# Shaping a minibinder for a Nocardia helix-turn-helix protein

The surface this binder covers, on a helix-turn-helix protein from Nocardia, has two parts. One is a polar patch of arginines, threonines and exposed loop backbone. The other, near the target's C-terminus, mixes aromatic and charged side chains.

Target sequence: MHLGTGAEGPRTTTTADEAAGAGQLAERQRLGELIRDARERAGLSKRAAARRAGISEGRWRQLEDGYEQAHGRRTPANATRATLVRMAQAISLPPAELLRAAGFAPDSAAEVVDVTGLRPDEVARVREFVRFLRYERAALQR

Starting binder, 63 residues: NEAMIRLLRRFAAFLRLRIAETRRQVRAAKRNGSPGIADDYASDLRQLQGVLRAVQEMIRALQ

In silico complex, binder last:
Amino acid sequence: MHLGTGAEGPRTTTTADEAAGAGQLAERQRLGELIRDARERAGLSKRAAARRAGISEGRWRQLEDGYEQAHGRRTPANATRATLVRMAQAISLPPAELLRAAGFAPDSAAEVVDVTGLRPDEVARVREFVRFLRYERAALQR
Amino acid sequence: NEAMIRLLRRFAAFLRLRIAETRRQVRAAKRNGSPGIADDYASDLRQLQGVLRAVQEMIRALQ
């Protein structure tokens, strides 16, 4: 039985899927390079940056490398918006720049609260309180 | 200050809703074979729980 040979004349969905997957991995590697460059400019180890962002060092490394292992395969390392915002803040990179590079839609209505000098736990309190106020505003308007 | 306590109690209730939703997101990401995303939500969950604890301490201090 002939398996795994995909050299067909017409471009197949398998070939298109392989090209799309390779392109996404390359995009995540470029994103990872942006993160690494900003971290190095900030003078932070991966461990220190991850601590500031509230994620594991291993997770930080995956996002810098651009891939993770799942079910024995390398897949593009995708992150939630919230994780990218915390990473950007940890390394003094504008969150909007990192989100755009990761493919998230811009948030043109956002005003940035300056959290310079706050500890990560204090930043989390501010962030959640802002979300709470927005939640209550929306409920009043319903 | 009773008004402040009422505000903080509403905030704590909101945080509990966010915690419940985040727990569901961790489980869903695991079911979908997305361990990195599940880790991200687990990190969110830990932060939310810390914020809730801080709010509860503020309420106790004002009582």
């Amino acid at each position: 039985m002939h398996l795994g040979t995909g050299a067909e004349g017409p471009r197949t969905t398998t070939t298109a899927d392989e090209a799309a997957g390779a392109g996404q991995l390359a995009e995540r590697q470029r994103l990872g390079e942006l993160i690494r460059d900003a971290r190095e400019r900030a003078g932070l180890s991966k461990r220190a940056a991850a601590r500031r962002a509230g994620i594991s060092e291993g997770r930080w490394r995956q996002l810098e490398d651009g891939y993770e292992q799942a079910h024995g395969r390398r897949t593009p390392a995708n992150a939630t918006r919230a994780t990218l915002v915390r990473m950007a803040q940890a390394i003094s990179l504008p969150p909007a720049e990192l989100l755009r590079a990761a493919g998230f839609a811009p948030d043109s209505a956002a005003e940035v609260v300056d959290v310079t000098g706050l500890r990560p736990d204090e930043v989390a309190r501010v962030r959640e309180f802002v979300r709470f106020l927005r939640y209550e505003r929306a409920a009043l308007q319903r | 200050n009773e008004a402040m306590i009422r505000l903080l109690r509403r905030f704590a209730a909101f945080l509990r809703l966010r915690i419940a939703e985040t727990r569901r997101q961790v489980r869903a990401a695991k079911r979908n074979g997305s361990p990195g995303i599940a880790d991200d939500y687990a990190s969110d969950l830990r932060q939310l729980q810390g914020v809730l604890r801080a709010v509860q301490e503020m309420i106790r201090a004002l009582q």

At the start, the binder's second helix crosses the polar patch around target R59, T80 and R86, while its first helix lies against target E128, F129 and F132. All structures and binding effects described here are computed, and none has been measured.

## Round 1: S34Y and I37K

The binder is modified through S34Y and I37K, and its predicted affinity rises. In the binder's loop, S34 has no steady partner, whereas tyrosine reaches target H71 and hydrogen-bonds to target R11. On helix 2, I37 rests against target N78, A79 and T80; lysine keeps only N78 but hydrogen-bonds to its backbone. Nearby, binder S43 trades target G54 for R86, and binder D44 gains a bond to target T80. Either replacement could account for the gain, and both carry forward.

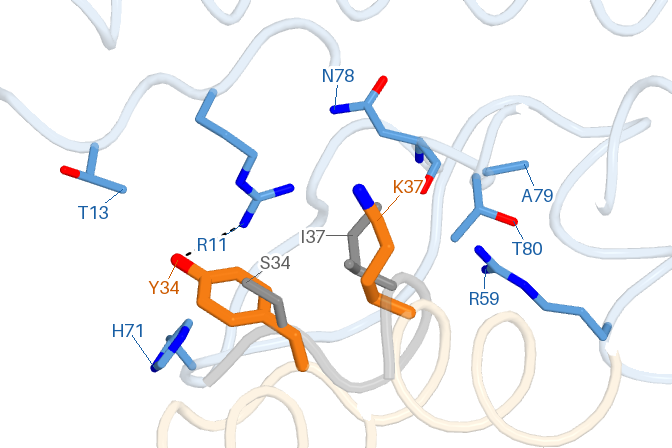
S34Y and I37K near target R11, H71 and N78, with old side chains in gray, new ones in orange and target residues in blue. Each close-up shows one of several predicted models, with close polar atoms joined by dashes; a bond that most other predictions lack is treated as absent in the text.

## Round 2: L17M, D40R and S43N

For L17M, D40R and S43N together, the direction of predicted binding is sharply downward, with no reliable placement on the target. L17, on helix 1, only grazes target Y135. On helix 2, D40 forms a salt bridge with target R59, and S43 hydrogen-bonds to target T83 and R86. Putting an arginine opposite R59 is a plausible cause, though the effects cannot be separated.

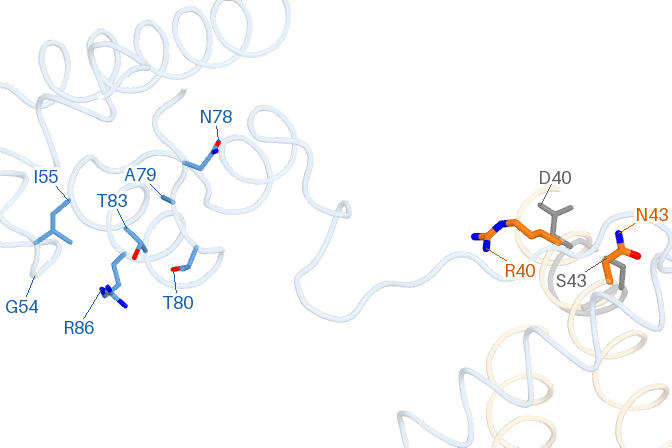
D40R and S43N beside target T80, T83 and R86.

## Round 3: F11K and G36R

As for F11K and G36R, this binder is predicted to hold the target far more loosely, and no convincing complex emerges. F11, on helix 1, nestles against target E128, F129 and F132, a partly aromatic site that may suit lysine poorly. The backbone of G36, on helix 2, hydrogen-bonds to target R59 and E68, so a bulky arginine could crowd that close approach. Either may be responsible.

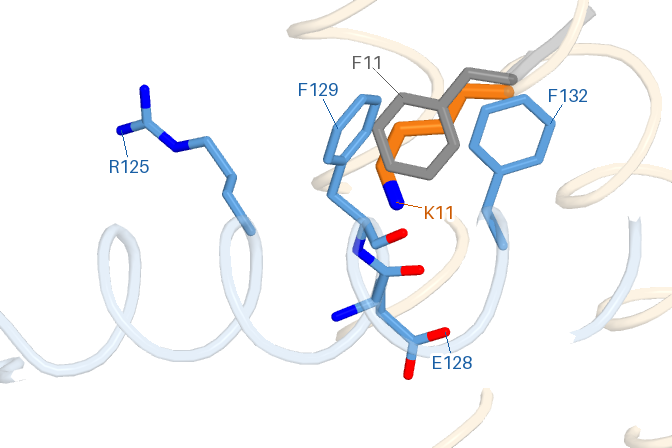
F11K near target E128, F129 and F132, with the variant laid onto the earlier design's pose.

## Round 4: Y34V

Against the best design so far, Y34V is much weaker in predicted binding. Valine probably cannot reach target R11 and H71 as the loop's tyrosine does. Yet the starting serine lacks those contacts too and still yields a modelled interface, while this variant has no dependable one. Valine's branched shape may also strain the loop.

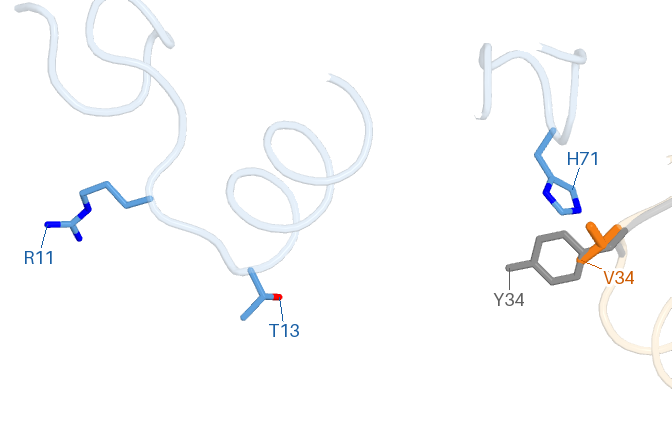
Y34V with target R11, T13 and H71.

## Round 5: Q47D

Assessed for binding, the Q47D variant is predicted to bind much less strongly than the best design so far. Q47, on helix 2, hydrogen-bonds to target R86 and lies against target A124. An acid near arginine sounds attractive, but the binder's position becomes uncertain. Aspartate may be too short for these contacts, and it favors helices less than glutamine does.

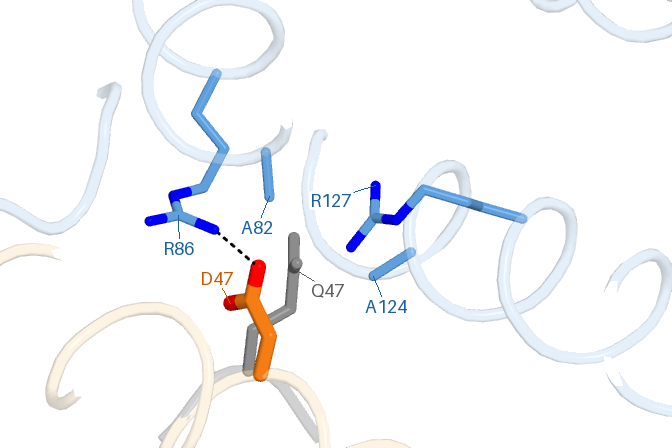
Q47D among target A82, R86, A124 and R127.

## Round 6: F11V and Y41P

Here's what F11V and Y41P do to this binder: they greatly lower its predicted affinity, leaving no clear bound arrangement. Valine removes the ring that meets target F129 and F132. Proline replaces a tyrosine resting on target T80 and, lacking a backbone NH, could distort helix 2. Both explanations remain open.

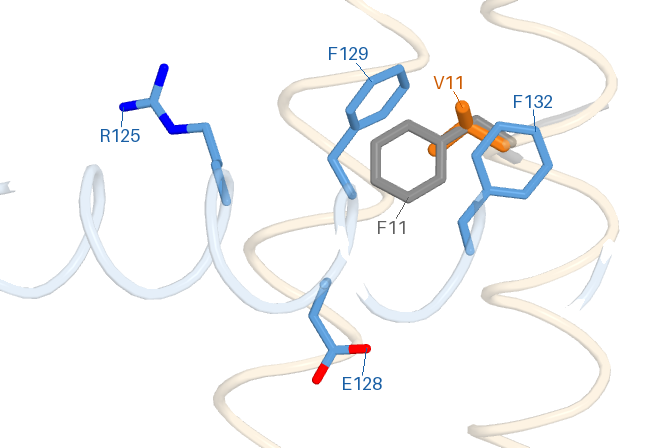
F11V near target E128, F129 and F132, with the variant overlaid on the earlier design's pose.

## Round 7: F14Y

With the binder modified through F14Y, predicted affinity holds about steady. This helix 1 ring lies against target R131, F132 and Y135 with or without the hydroxyl, which appears to add little. Binder R18 stops leaning on target R131, at no evident cost. The round 1 design remains the best so far.

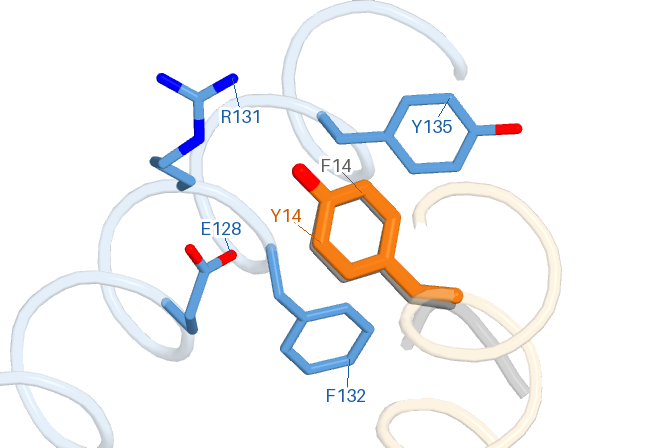
F14Y against target R131, F132 and Y135.

## Round 8: S43K

For S43K, predicted binding points steeply downward, and the complex cannot be modelled with confidence. The small serine on helix 2 hydrogen-bonds to target T83 and R86. Lysine brings extra length and a positive charge next to that arginine, so crowding and repulsion are both reasonable explanations.

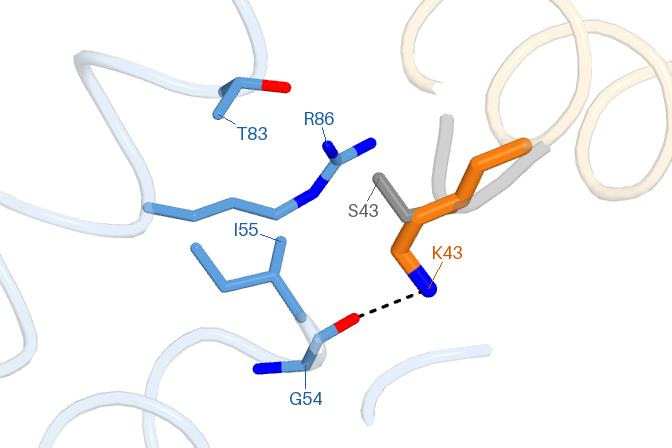
S43K with target G54, I55, T83 and R86.

## Round 9: F11L, L15Y and Y34F

Turning to F11L, L15Y and Y34F, the binder is expected to grip far more loosely, without a settled position. Leucine removes the aromatic ring facing target F129 and F132. Tyrosine enlarges L15, which touches target E128 from helix 1. Phenylalanine takes away the loop hydroxyl available to bond with target R11. The loss cannot be assigned to any one of them.

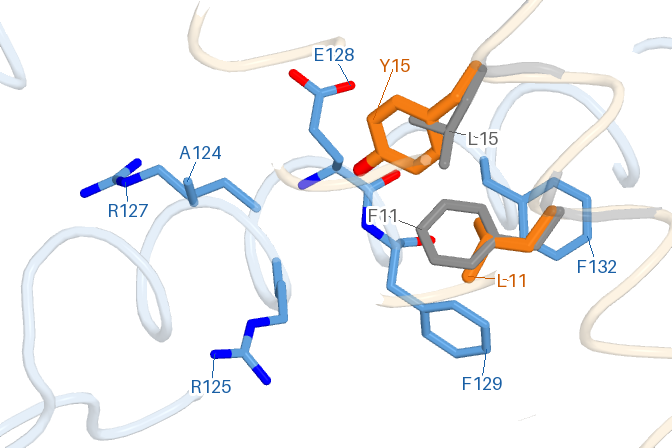
F11L and L15Y near target E128, F129 and F132, with the variant placed on the earlier design's pose.

## Round 10: D40N

Compared with the best design so far, D40N gives far weaker predicted binding and no trustworthy fit. D40 pairs with target R59, hydrogen-bonds to the backbone of target T80 and sits snugly against target A79 and T83. Asparagine is almost the same size but neutral, which suggests that the charged carboxylate itself matters.

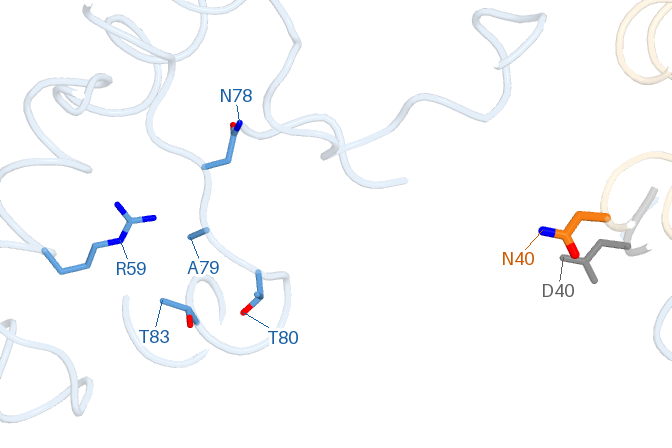
D40N among target R59, A79, T80 and T83.

## Round 11: L7M

When the L7M variant is assessed, it is predicted to bind about as strongly as the best design so far. Leucine on helix 1 touches target F132, while methionine touches target F129 instead. One greasy contact seems to substitute for another, and L7 stays.

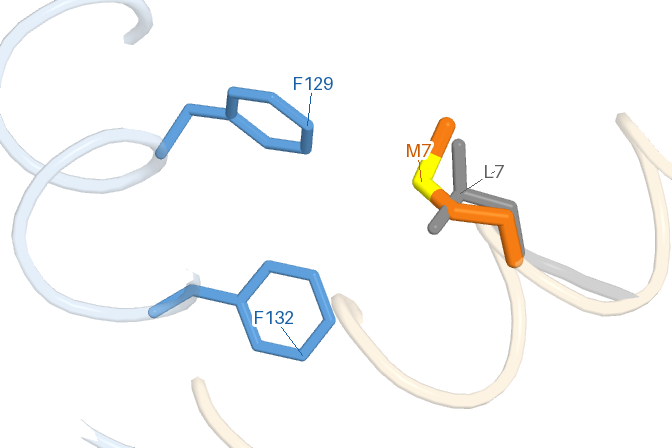
L7M beside target F129 and F132.

## Round 12: D39E

What D39E does to this binder is raise its predicted affinity. D39, on helix 2, makes no lasting contact with the target. Glutamate hydrogen-bonds to both the side chain and backbone of target S56 and lies along target R59. Since the charge is unchanged, the extra methylene's reach is the likely benefit. Binder S43 also regains its bond to the backbone of target G54. E39 joins the best design so far.

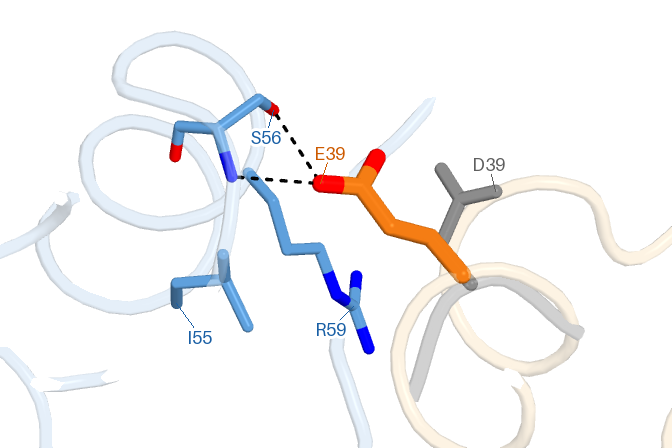
D39E with target I55, S56 and R59.

## Round 13: F14M, Y34F and D40E

The binder is altered through F14M, Y34F and D40E, and its predicted affinity falls steeply, with no credible docking. Methionine removes the ring beside target F132 and Y135. Y34 now lies against target A70 and H71 and hydrogen-bonds to the latter, a bond phenylalanine's side chain cannot make. Glutamate preserves the charge at position 40 but may be too long for the niche by target R59 and T80, though this round does not isolate that effect.

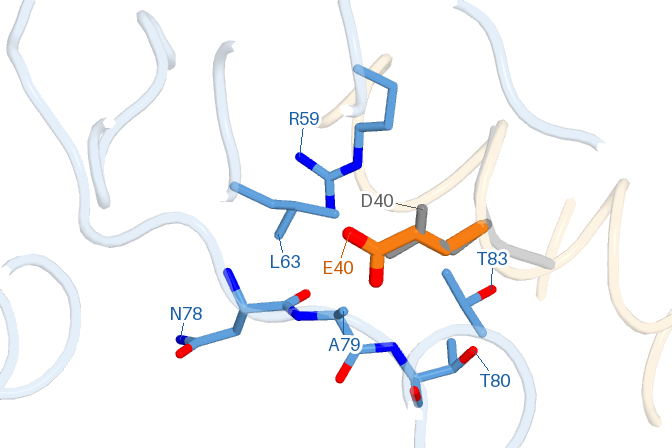
D40E near target R59, T80 and T83, with the variant superimposed on the earlier design's pose.

## Round 14: E39M, S43A and L48I

With E39M, S43A and L48I, all on helix 2, the predicted direction for binding is strongly downward. Methionine still lies on target R59 but gives up the bonds to target S56. Alanine loses serine's bonds to target G54 and R86, and isoleucine only brushes target E128, where leucine sits firmly. Binder N32 and Y34 also lose contacts with target H71. The missing hydrogen bonds plausibly contribute, but each replacement's share is unknown.

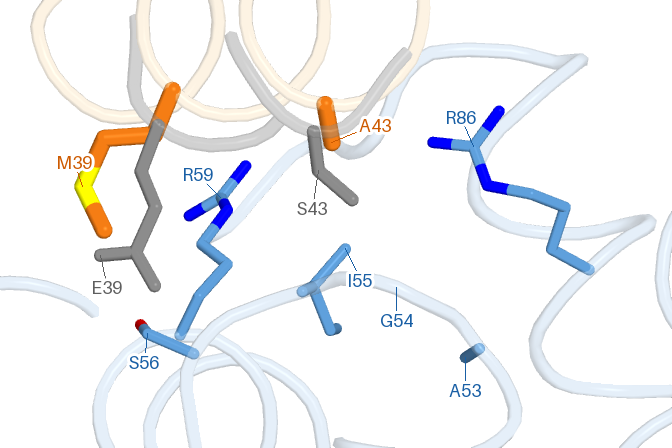
E39M and S43A near target G54, S56, R59 and R86.

## Round 15: K37D

In the case of K37D, the binder is predicted to attach much more loosely, and its placement is unresolved. Lysine donates a hydrogen bond to the backbone of target N78, which aspartate's side chain cannot do. Neither can the original isoleucine, so aspartate probably carries further costs, such as poorer packing or repulsion from binder E39 and D40.

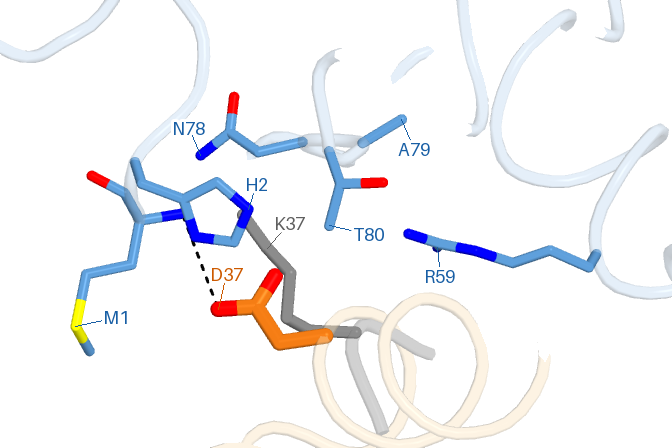
K37D beside target R59, N78, A79 and T80.

## Round 16: A3E, F14L and L48F

Set against the best design so far, A3E, F14L and L48F give stronger predicted binding, and the binder shifts on the target. Position 3, on helix 1, has no steady contact before or after. Position 14 leaves target R131, F132 and Y135 for G117, while position 48 leaves target E128 and only skims A82.

Binder F11 now meets target T116 and L118. Binder L7 and R10 let go of target F132, and R10 loses its salt bridge to target E136. Reshaping the hydrophobic side chains may let the helices seat differently, but the contacts do not explain the gain or single out a replacement. All three are kept.

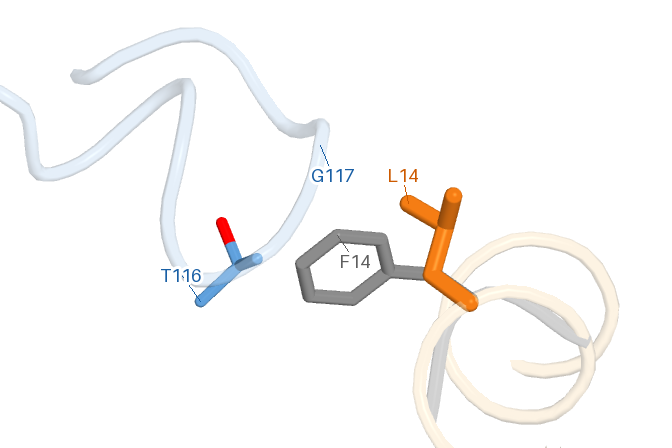
F14L near target T116 and G117, with the old binder laid onto the new pose.

## The resulting design

The best design overall comes from round 16 and carries A3E, F14L, S34Y, I37K, D39E and L48F. It is predicted to bind far better than the start, with a confidently modelled interface.

Final sequence: NEEMIRLLRRFAALLRLRIAETRRQVRAAKRNGYPGKAEDYASDLRQFQGVLRAVQEMIRALQ

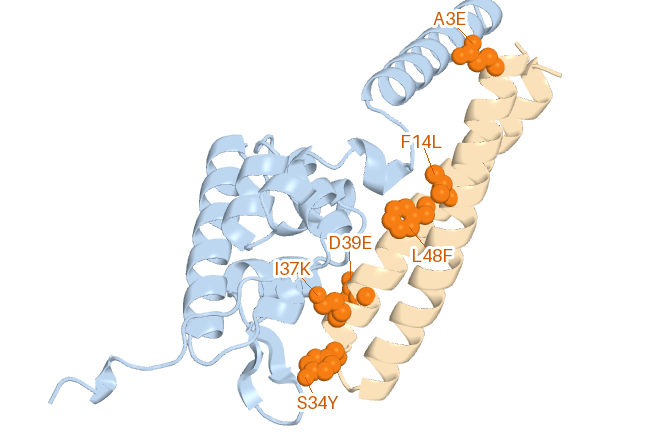
The whole final complex, with the target in pale blue, the binder in pale orange and side chains that differ from the start as orange spheres.

## What this target wants from a binder

The predictions favor a closely fitted polar face on helix 2. Position 40 prefers aspartate, facing target R59 and T80, and position 39 prefers glutamate, long enough to reach target S56. Around target R86, serine beats lysine at 43 and glutamine beats aspartate at 47. Binder D44 forms a salt bridge there too, although it is never varied.

In and beside the loop, the favored pair is tyrosine at 34, against target A70 and H71, and lysine at 37, bonded to the backbone of target N78. The backbone of binder G36 holds target R59 and E68.

The hydrophobic contacts appear more adaptable, with conservative replacements tolerated at 7 and 14. In the final model, binder F11 and L14 cover the target loop from T116 to L118, while binder M4, M58 and L62 gather around target F129. Keeping F11 looks prudent, though every variant lacking it has other replacements too.

The predictions argue most directly against neutralizing D40, putting valine at 34 or lysine at 43, and placing aspartate at 37 or 47. Even on this arginine-rich patch, an acid seems to help only where its length and position fit.